The target is a MarR-family DNA-binding transcriptional regulator from Actinokineospora.

Target sequence: MTTQSPVRAHDTTTTPVPTACGTDPDAGVNTAVVAAVVDLQVALRQFDEWYAAARDLHPIDLRAVIVVGCHHRTENRYPTPSLVAARLCLTTSSATSLIARLTATGLLQRVRDDRDRRLVRVELTDTGWALLADHHVRLGGFLPRGGLSGPFAEWLAAVTAGIRGDHRPDTLAPTGPTTGHDDTGPGAGR

Starting minibinder: MIMSILKALAEKYGLTDDEFETLRDFGYMLAEENGEGDDLSEEYKDAFTKASEEFIKEMVANR

Backbone model:
């Protein structure tokens, strides 16, 4: 998408096309798109905070219901507790405590895998599905009418798949061997 | 075996059935994180038992 057009002056006294950093029109469009996605992320977080508060839910509890239901929709199978922990960026102890709490409140339930009875999967209950469906409907109320919903949805799915497939922690790490402190301890994870 | 250790701990601390299911999730996830299968290596058994016991103490403290 980056374009560099040669400047061609036919009648000789033309001022050169400005080439200052960030003046490429395609670069400006990409920057605006990234900014819009980041702003949307902030707005979606705020919506989920409001949504959870209105229902006397902790935001992490809502996010867990979303993770479980969306995984089922995209993978056609319920996630393991390990996958829930990974998607929520939780420690093992935090994730298992969260799953226990949501099971006790009736949003989730454990199901043994029919092929391997040692494996447990986390399933939404009917109440959990009703919550997710209501959340989906209310969020959908913000969508503009008559837009290019199909191509936009495909674009969003491609971005999402890219983020999930890239395992970005290695790419984003700023320094290597000199940062040897224990940030992963219980105090750091709080 | 993970389950033998977890059942012994559940008996030691008098866990409810719901608490045992939570501990079971914890134990299998912990073993997976450490590259261990259902038959824990001898070198790892003490660490697994200790970590599982610390999790139980926290769970019981929050009853």
């Amino acid at each position: 998408m980056t374009t560099q057009s040669p400047v061609r002056a036919h009648d000789t006294t033309t001022t050169p096309v400005p080439t200052a950093c960030g003046t490429d029109p395609d670069a400006g469009v990409n920057t605006a798109v990234v900014a819009a996605v980041v702003d949307l992320q902030v707005a979606l977080r705020q919506f989920d905070e409001w949504y959870a508060a209105a229902r006397d839910l902790h935001p992490i509890d809502l996010r867990a219901v979303i993770v479980v239901g969306c995984h089922h929709r995209t993978e056609n199978r319920y996630p393991t507790p390990s996958l829930v922990a990974a998607r929520l960026c939780l420690t093992t102890s935090s994730a298992t405590s969260l799953i226990a709490r949501l099971t006790a409140t009736g949003l989730l339930q454990r199901v043994r895998d029919d092929r391997d009875r040692r494996l447990v999967r986390v399933e939404l209950t009917d109440t959990g599905w009703a919550l997710l469906a209501d959340h989906h409907v209310r969020l959908g109320g913000f969508l503009p009418r008559g837009g290019l919903s199909g191509p936009f949805a495909e674009w969003l799915a491609a971005v999402t798949a890219g983020i999930r497939g890239d395992h970005r922690p290695d790419t984003l790490a700023p320094t290597g061997p000199t940062t040897g402190h224990d940030d992963t301890g219980p105090g750091a994870g709080r | 075996m993970i389950m033998s250790i977890l059942k012994a701990l559940a008996e030691k601390y008098g866990l409810t059935d719901d608490e045992f299911e939570t501990l079971r999730d914890f134990g299998y996830m912990l073993a997976e994180e450490n590259g261990e299968g259902d038959d824990l290596s001898e070198e790892y058994k003490d660490a697994f038992t200790k970590a599982s016991e610390e999790f139980i103490k926290e769970m019981v403290a929050n009853r």

All structures and outcomes described here are computed predictions, and none comes from an experiment.

## Mutant 1

What does Y28F do in the binder's helix 2?

Prediction: It is computed to be strongly unfavorable. Binder Y28 only grazes target R118, yet without its hydroxyl the binder cannot be placed reliably. So light a contact does not explain the loss. The starting design stays.

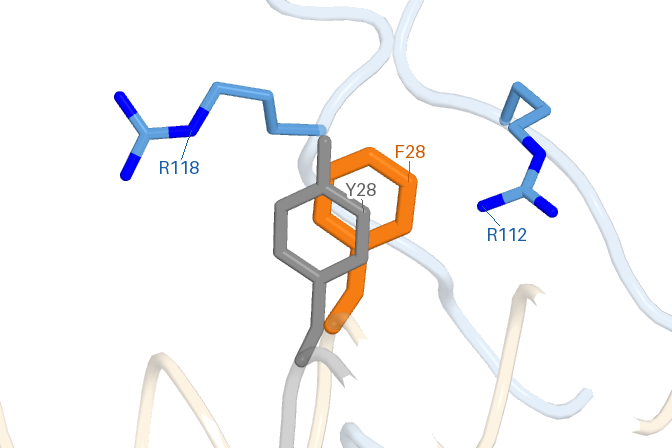
Y28F near target R112 and R118, with the old side chain gray, the new one orange and target residues blue. Throughout, dashed lines are the polar contacts of just the one model drawn; the text goes by what most predictions agree on, which may be fewer bonds.

## Mutant 2

How does F26L, also in helix 2, fare?

Prediction: This substitution is predicted to weaken binding and is dropped. Binder F26 rests against T92, S93 and T96 on a target helix. The smaller leucine may cover that patch less well, though the mutant's placement is too uncertain to tell.

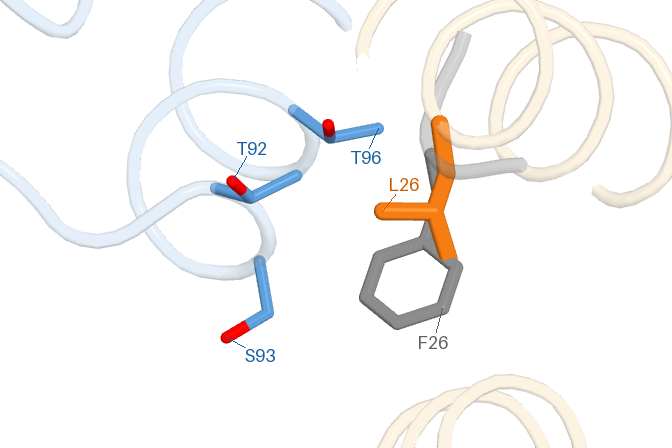
F26L beside target T92, S93 and T96.

## Mutant 3

What follows from E32W in helix 2?

Prediction: E32W is predicted to impair binding severely. Binder E32 hydrogen-bonds to target S82, and with tryptophan no dependable complex emerges. A bulky ring is probably a poor substitute for a carboxylate that can accept the serine's hydrogen bond. E32 stays.

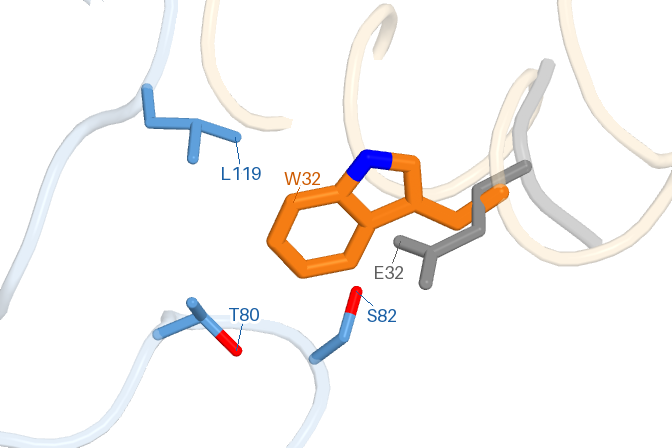
E32W laid onto the earlier design's pose, near target T80, S82 and L119.

## Mutant 4

What is the effect of R24M in helix 2?

Prediction: It is predicted to strengthen binding greatly. Binder R24 holds a positive charge close to target R112, whereas neutral, flexible methionine packs against that arginine. Relief of charge repulsion is a likely reason for the gain.

Elsewhere, binder E21 adds a backbone hydrogen bond to target R112 and a salt bridge to target R117, which binder M3 now also touches. This mutant becomes the best design so far.

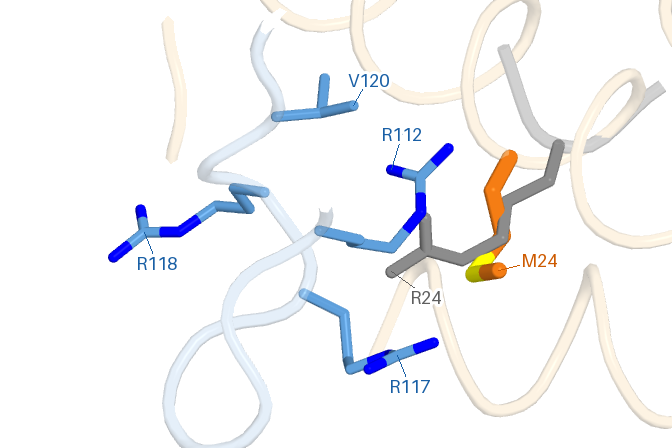
R24M among target R112, R117, R118 and V120.

## Mutant 5

What happens with E21W+E36W, in helix 2 and a loop respectively?

Prediction: The pair is computed to be highly unfavorable and is discarded. Binder E21 forms salt bridges with target R112 and R117, and binder E36 with target R118. Tryptophans cannot pair with those charges, which may be why no convincing bound arrangement appears. Neither substitution can be blamed alone.

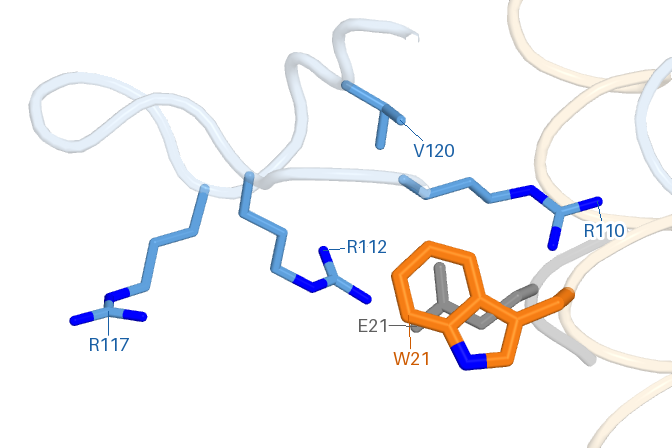
E21W near target R110, R112, R117 and V120.

## Mutant 6

How does the binder respond to F55Y in helix 3?

Prediction: F55Y is predicted to weaken binding sharply. Binder F55 lies against target S93, while the tyrosine mutant has no reliable docked position. The added hydroxyl may crowd the site or be costly to bury. F55 is retained.

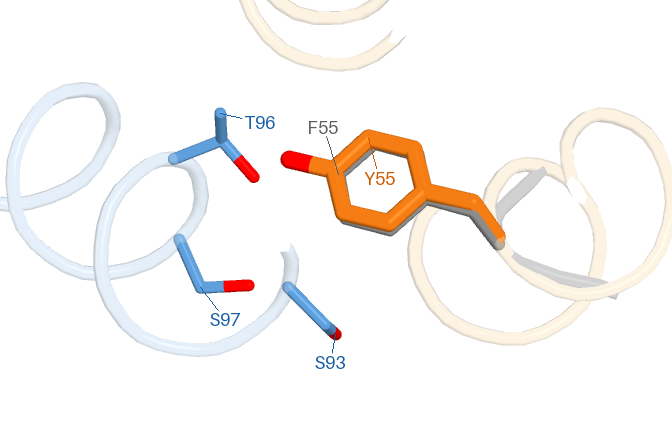
F55Y laid onto the earlier design's pose, beside target S93, T96 and S97.

## Mutant 7

What does Y28F do with M24 now present in helix 2?

Prediction: Here it is predicted to improve binding. Both tyrosine and phenylalanine pack against target loop residues R117 and R118, and binder M3 loses its contact with R117, so the contacts offer no clear cause.

The contrast with mutant 1 comes down to R24M, which may seat the ring where a less polar side chain suits. The best design so far now carries R24M+Y28F.

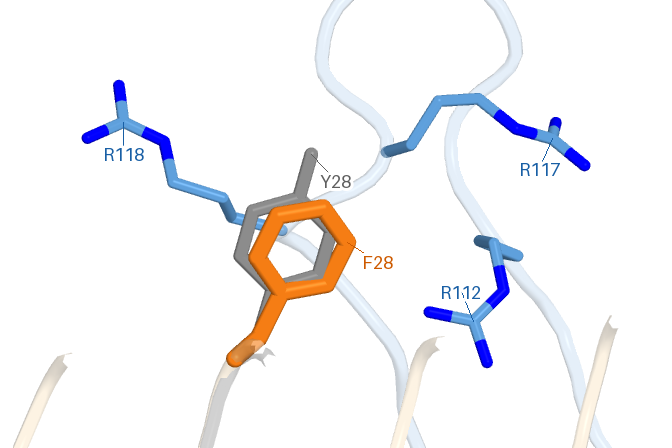
Y28F beside target R112, R117 and R118.

## Mutant 8

What comes of F26Y+E36K, in helix 2 and the loop after it?

Prediction: Together they are predicted to impair binding, and neither is kept. Binder Y26 preserves the packing against target T92, S93 and T96, and binder M3 regains target R117. Reversing the charge at binder position 36 removes the salt bridge to target R118. The new hydroxyl, the positive charge or both could be responsible.

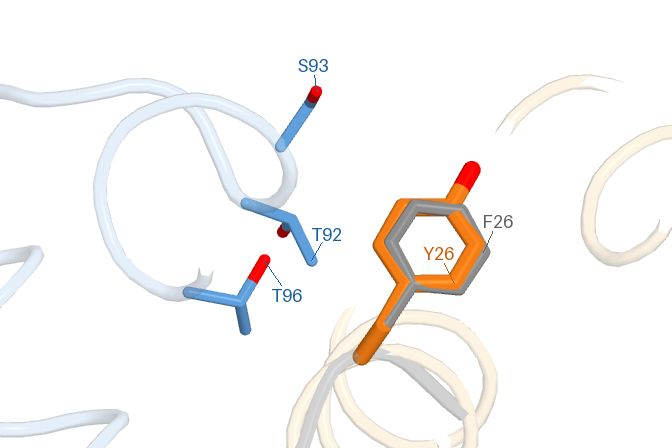
F26Y near target T92, S93 and T96, with the old binder laid onto the new pose.

## Mutant 9

How does M1R+E36L, at the binder's N-terminus and in that same loop, compare?

Prediction: Binding is predicted to stay essentially unchanged. Binder residue 1 has no lasting target contact in either form, and leucine at 36 gives up the salt bridge to target R118. That bridge therefore seems dispensable, unless M1R offsets its loss. The pair is not carried forward.

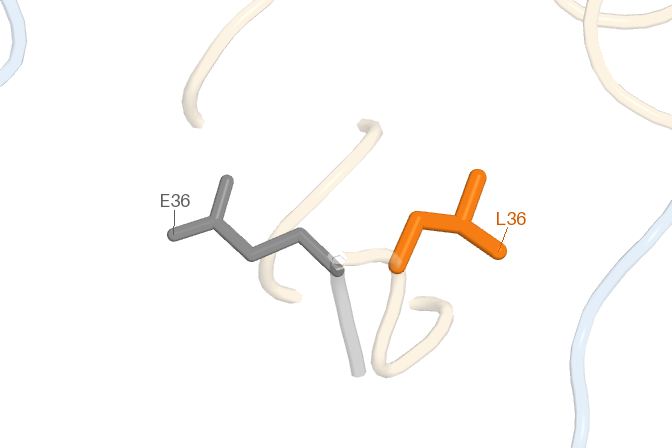
E36L, with the old binder laid onto the new pose and no target residue close enough to draw.

## Mutant 10

What does F26L do in helix 2 alongside R24M+Y28F?

Prediction: The substitution is computed to be unfavorable and is set aside. Leucine touches target T92, S93 and T96, as phenylalanine does. Meanwhile binder L30 gains target T92 and binder D25 loses target T96, suggesting that the helix settles differently around the smaller side chain.

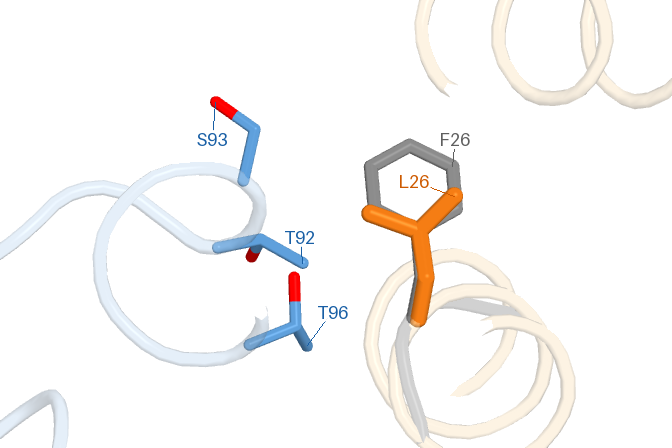
F26L next to target T92, S93 and T96.

## Mutant 11

What is the result of D25E+E33D, both in helix 2?

Prediction: This pair is predicted to weaken binding greatly and is rejected. Binder D25 forms salt bridges with target R110 and R112, and binder E33 hydrogen-bonds to target T92. The mutant keeps both charges but yields no trustworthy complex. One side chain grows by a carbon and the other shrinks by one, so reach probably matters at one or both sites.

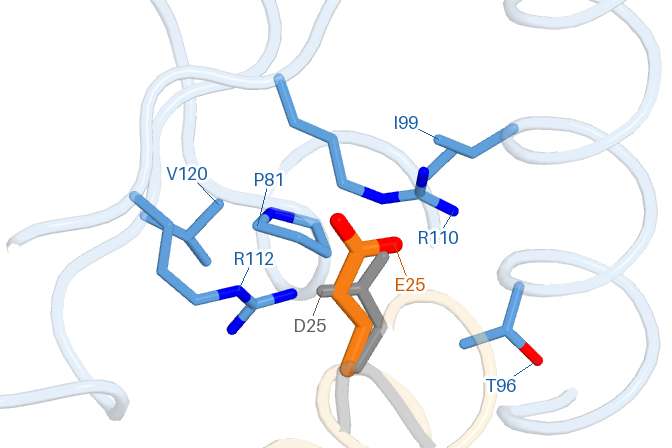
D25E laid onto the earlier design's pose, with target residues including T96, R110 and R112.

## Mutant 12

How does F26L+T49I, spanning helices 2 and 3, fare?

Prediction: The combination is predicted to strengthen binding. Binder L26 keeps the contacts with target T92, S93 and T96. As in mutant 10, binder L30 gains target T92 and binder D25 loses target T96, but now binder M3 also meets target R117.

Only T49I separates the two mutants, so it accounts for the difference when L26 is present. Neither threonine nor isoleucine at 49 steadily touches the target; the more hydrophobic isoleucine may improve the binder's own packing. Both substitutions join the best design so far.

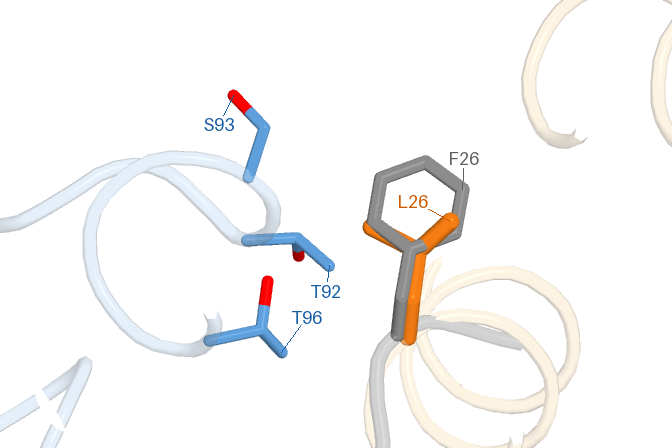
F26L beside target T92, S93 and T96, with the old binder laid onto the new pose.

## Mutant 13

What happens with M3L in helix 1?

Prediction: M3L is computed to be very unfavorable. Binder M3 leans on target R117, and with leucine the binder's position becomes uncertain. A shorter, branched side chain may fit poorly, although this contact comes and goes among earlier mutants and hardly explains so large a loss. M3 stays.

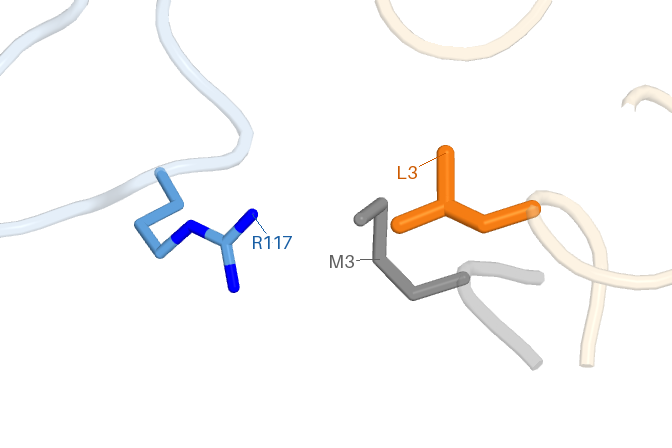
M3L near target R117.

## Mutant 14

What does L26R+D38E do in helix 2 and the following loop?

Prediction: It is predicted to impair binding heavily and is not adopted. Binder L26 covers target T92, S93 and T96, and binder D38 forms a salt bridge with target R118. The mutant has no credible binding mode. Arginine may be too long and charged for that patch, or glutamate may misplace the bridge; the effects cannot be separated.

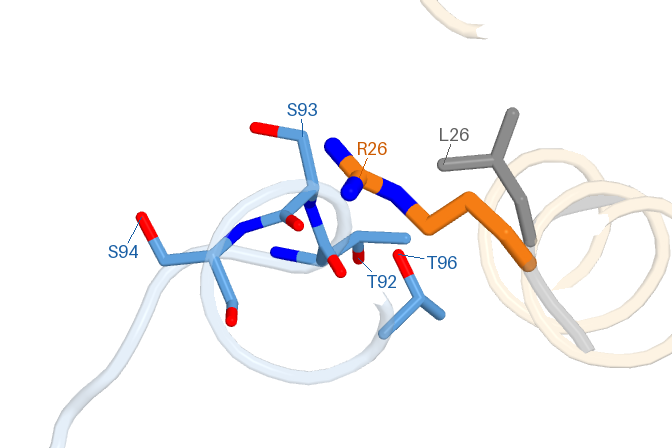
L26R laid onto the earlier design's pose, near target T92, S93, S94 and T96.

## Mutant 15

What is the effect of L30Y in helix 2?

Prediction: Tyrosine here is predicted to weaken binding. Binder L30 packs against target T92, which Y30 only brushes. The larger, rigid ring apparently fits this spot less closely, and L30 is retained.

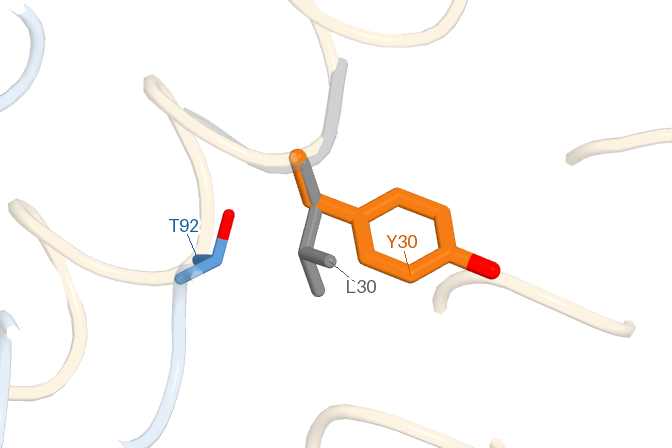
L30Y beside target T92.

## The final design

The best design overall is mutant 12, carrying R24M+F26L+Y28F+T49I. It is predicted to bind far better than the starting design, and its interface is modelled with confidence.

Final sequence: MIMSILKALAEKYGLTDDEFETLMDLGFMLAEENGEGDDLSEEYKDAFIKASEEFIKEMVANR

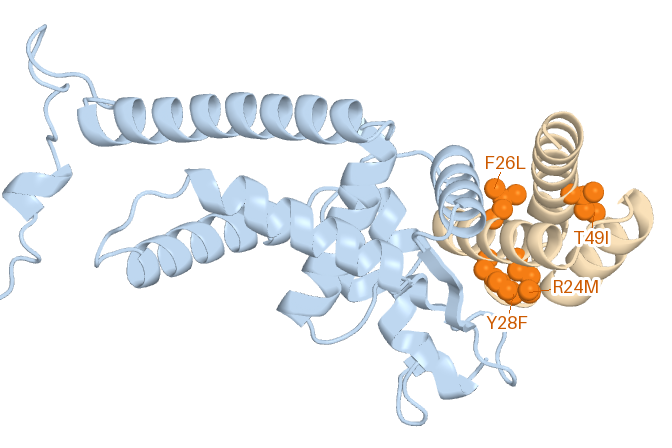
The whole final complex, with the target pale blue, the binder pale orange and side chains that differ from the start as orange spheres.

## What this target wants

The predictions favor a binder whose helix 2 carries most of the interface. Facing target R110, R112, R117 and R118, they favor acidic binder residues E21, D25 and D38, together with nonpolar M3, M24 and, once M24 is present, F28. Binder E36 appears less important.

Against the target's helices, the favored design packs T22, L26, M29, L30 and F55, while its E32 and E33 hydrogen-bond to target S82 and T92 respectively. Leucine at binder position 26 comes out ahead only when accompanied by I49; with T49, phenylalanine is preferred.

On the binder, the predictions argue against arginine at 24, tryptophan at 32, tyrosine at 30 or 55, and leucine at 3. Paired substitutions also suggest caution about replacing E21, putting arginine at 26, or changing the length of the acids at 25, 33 and 38.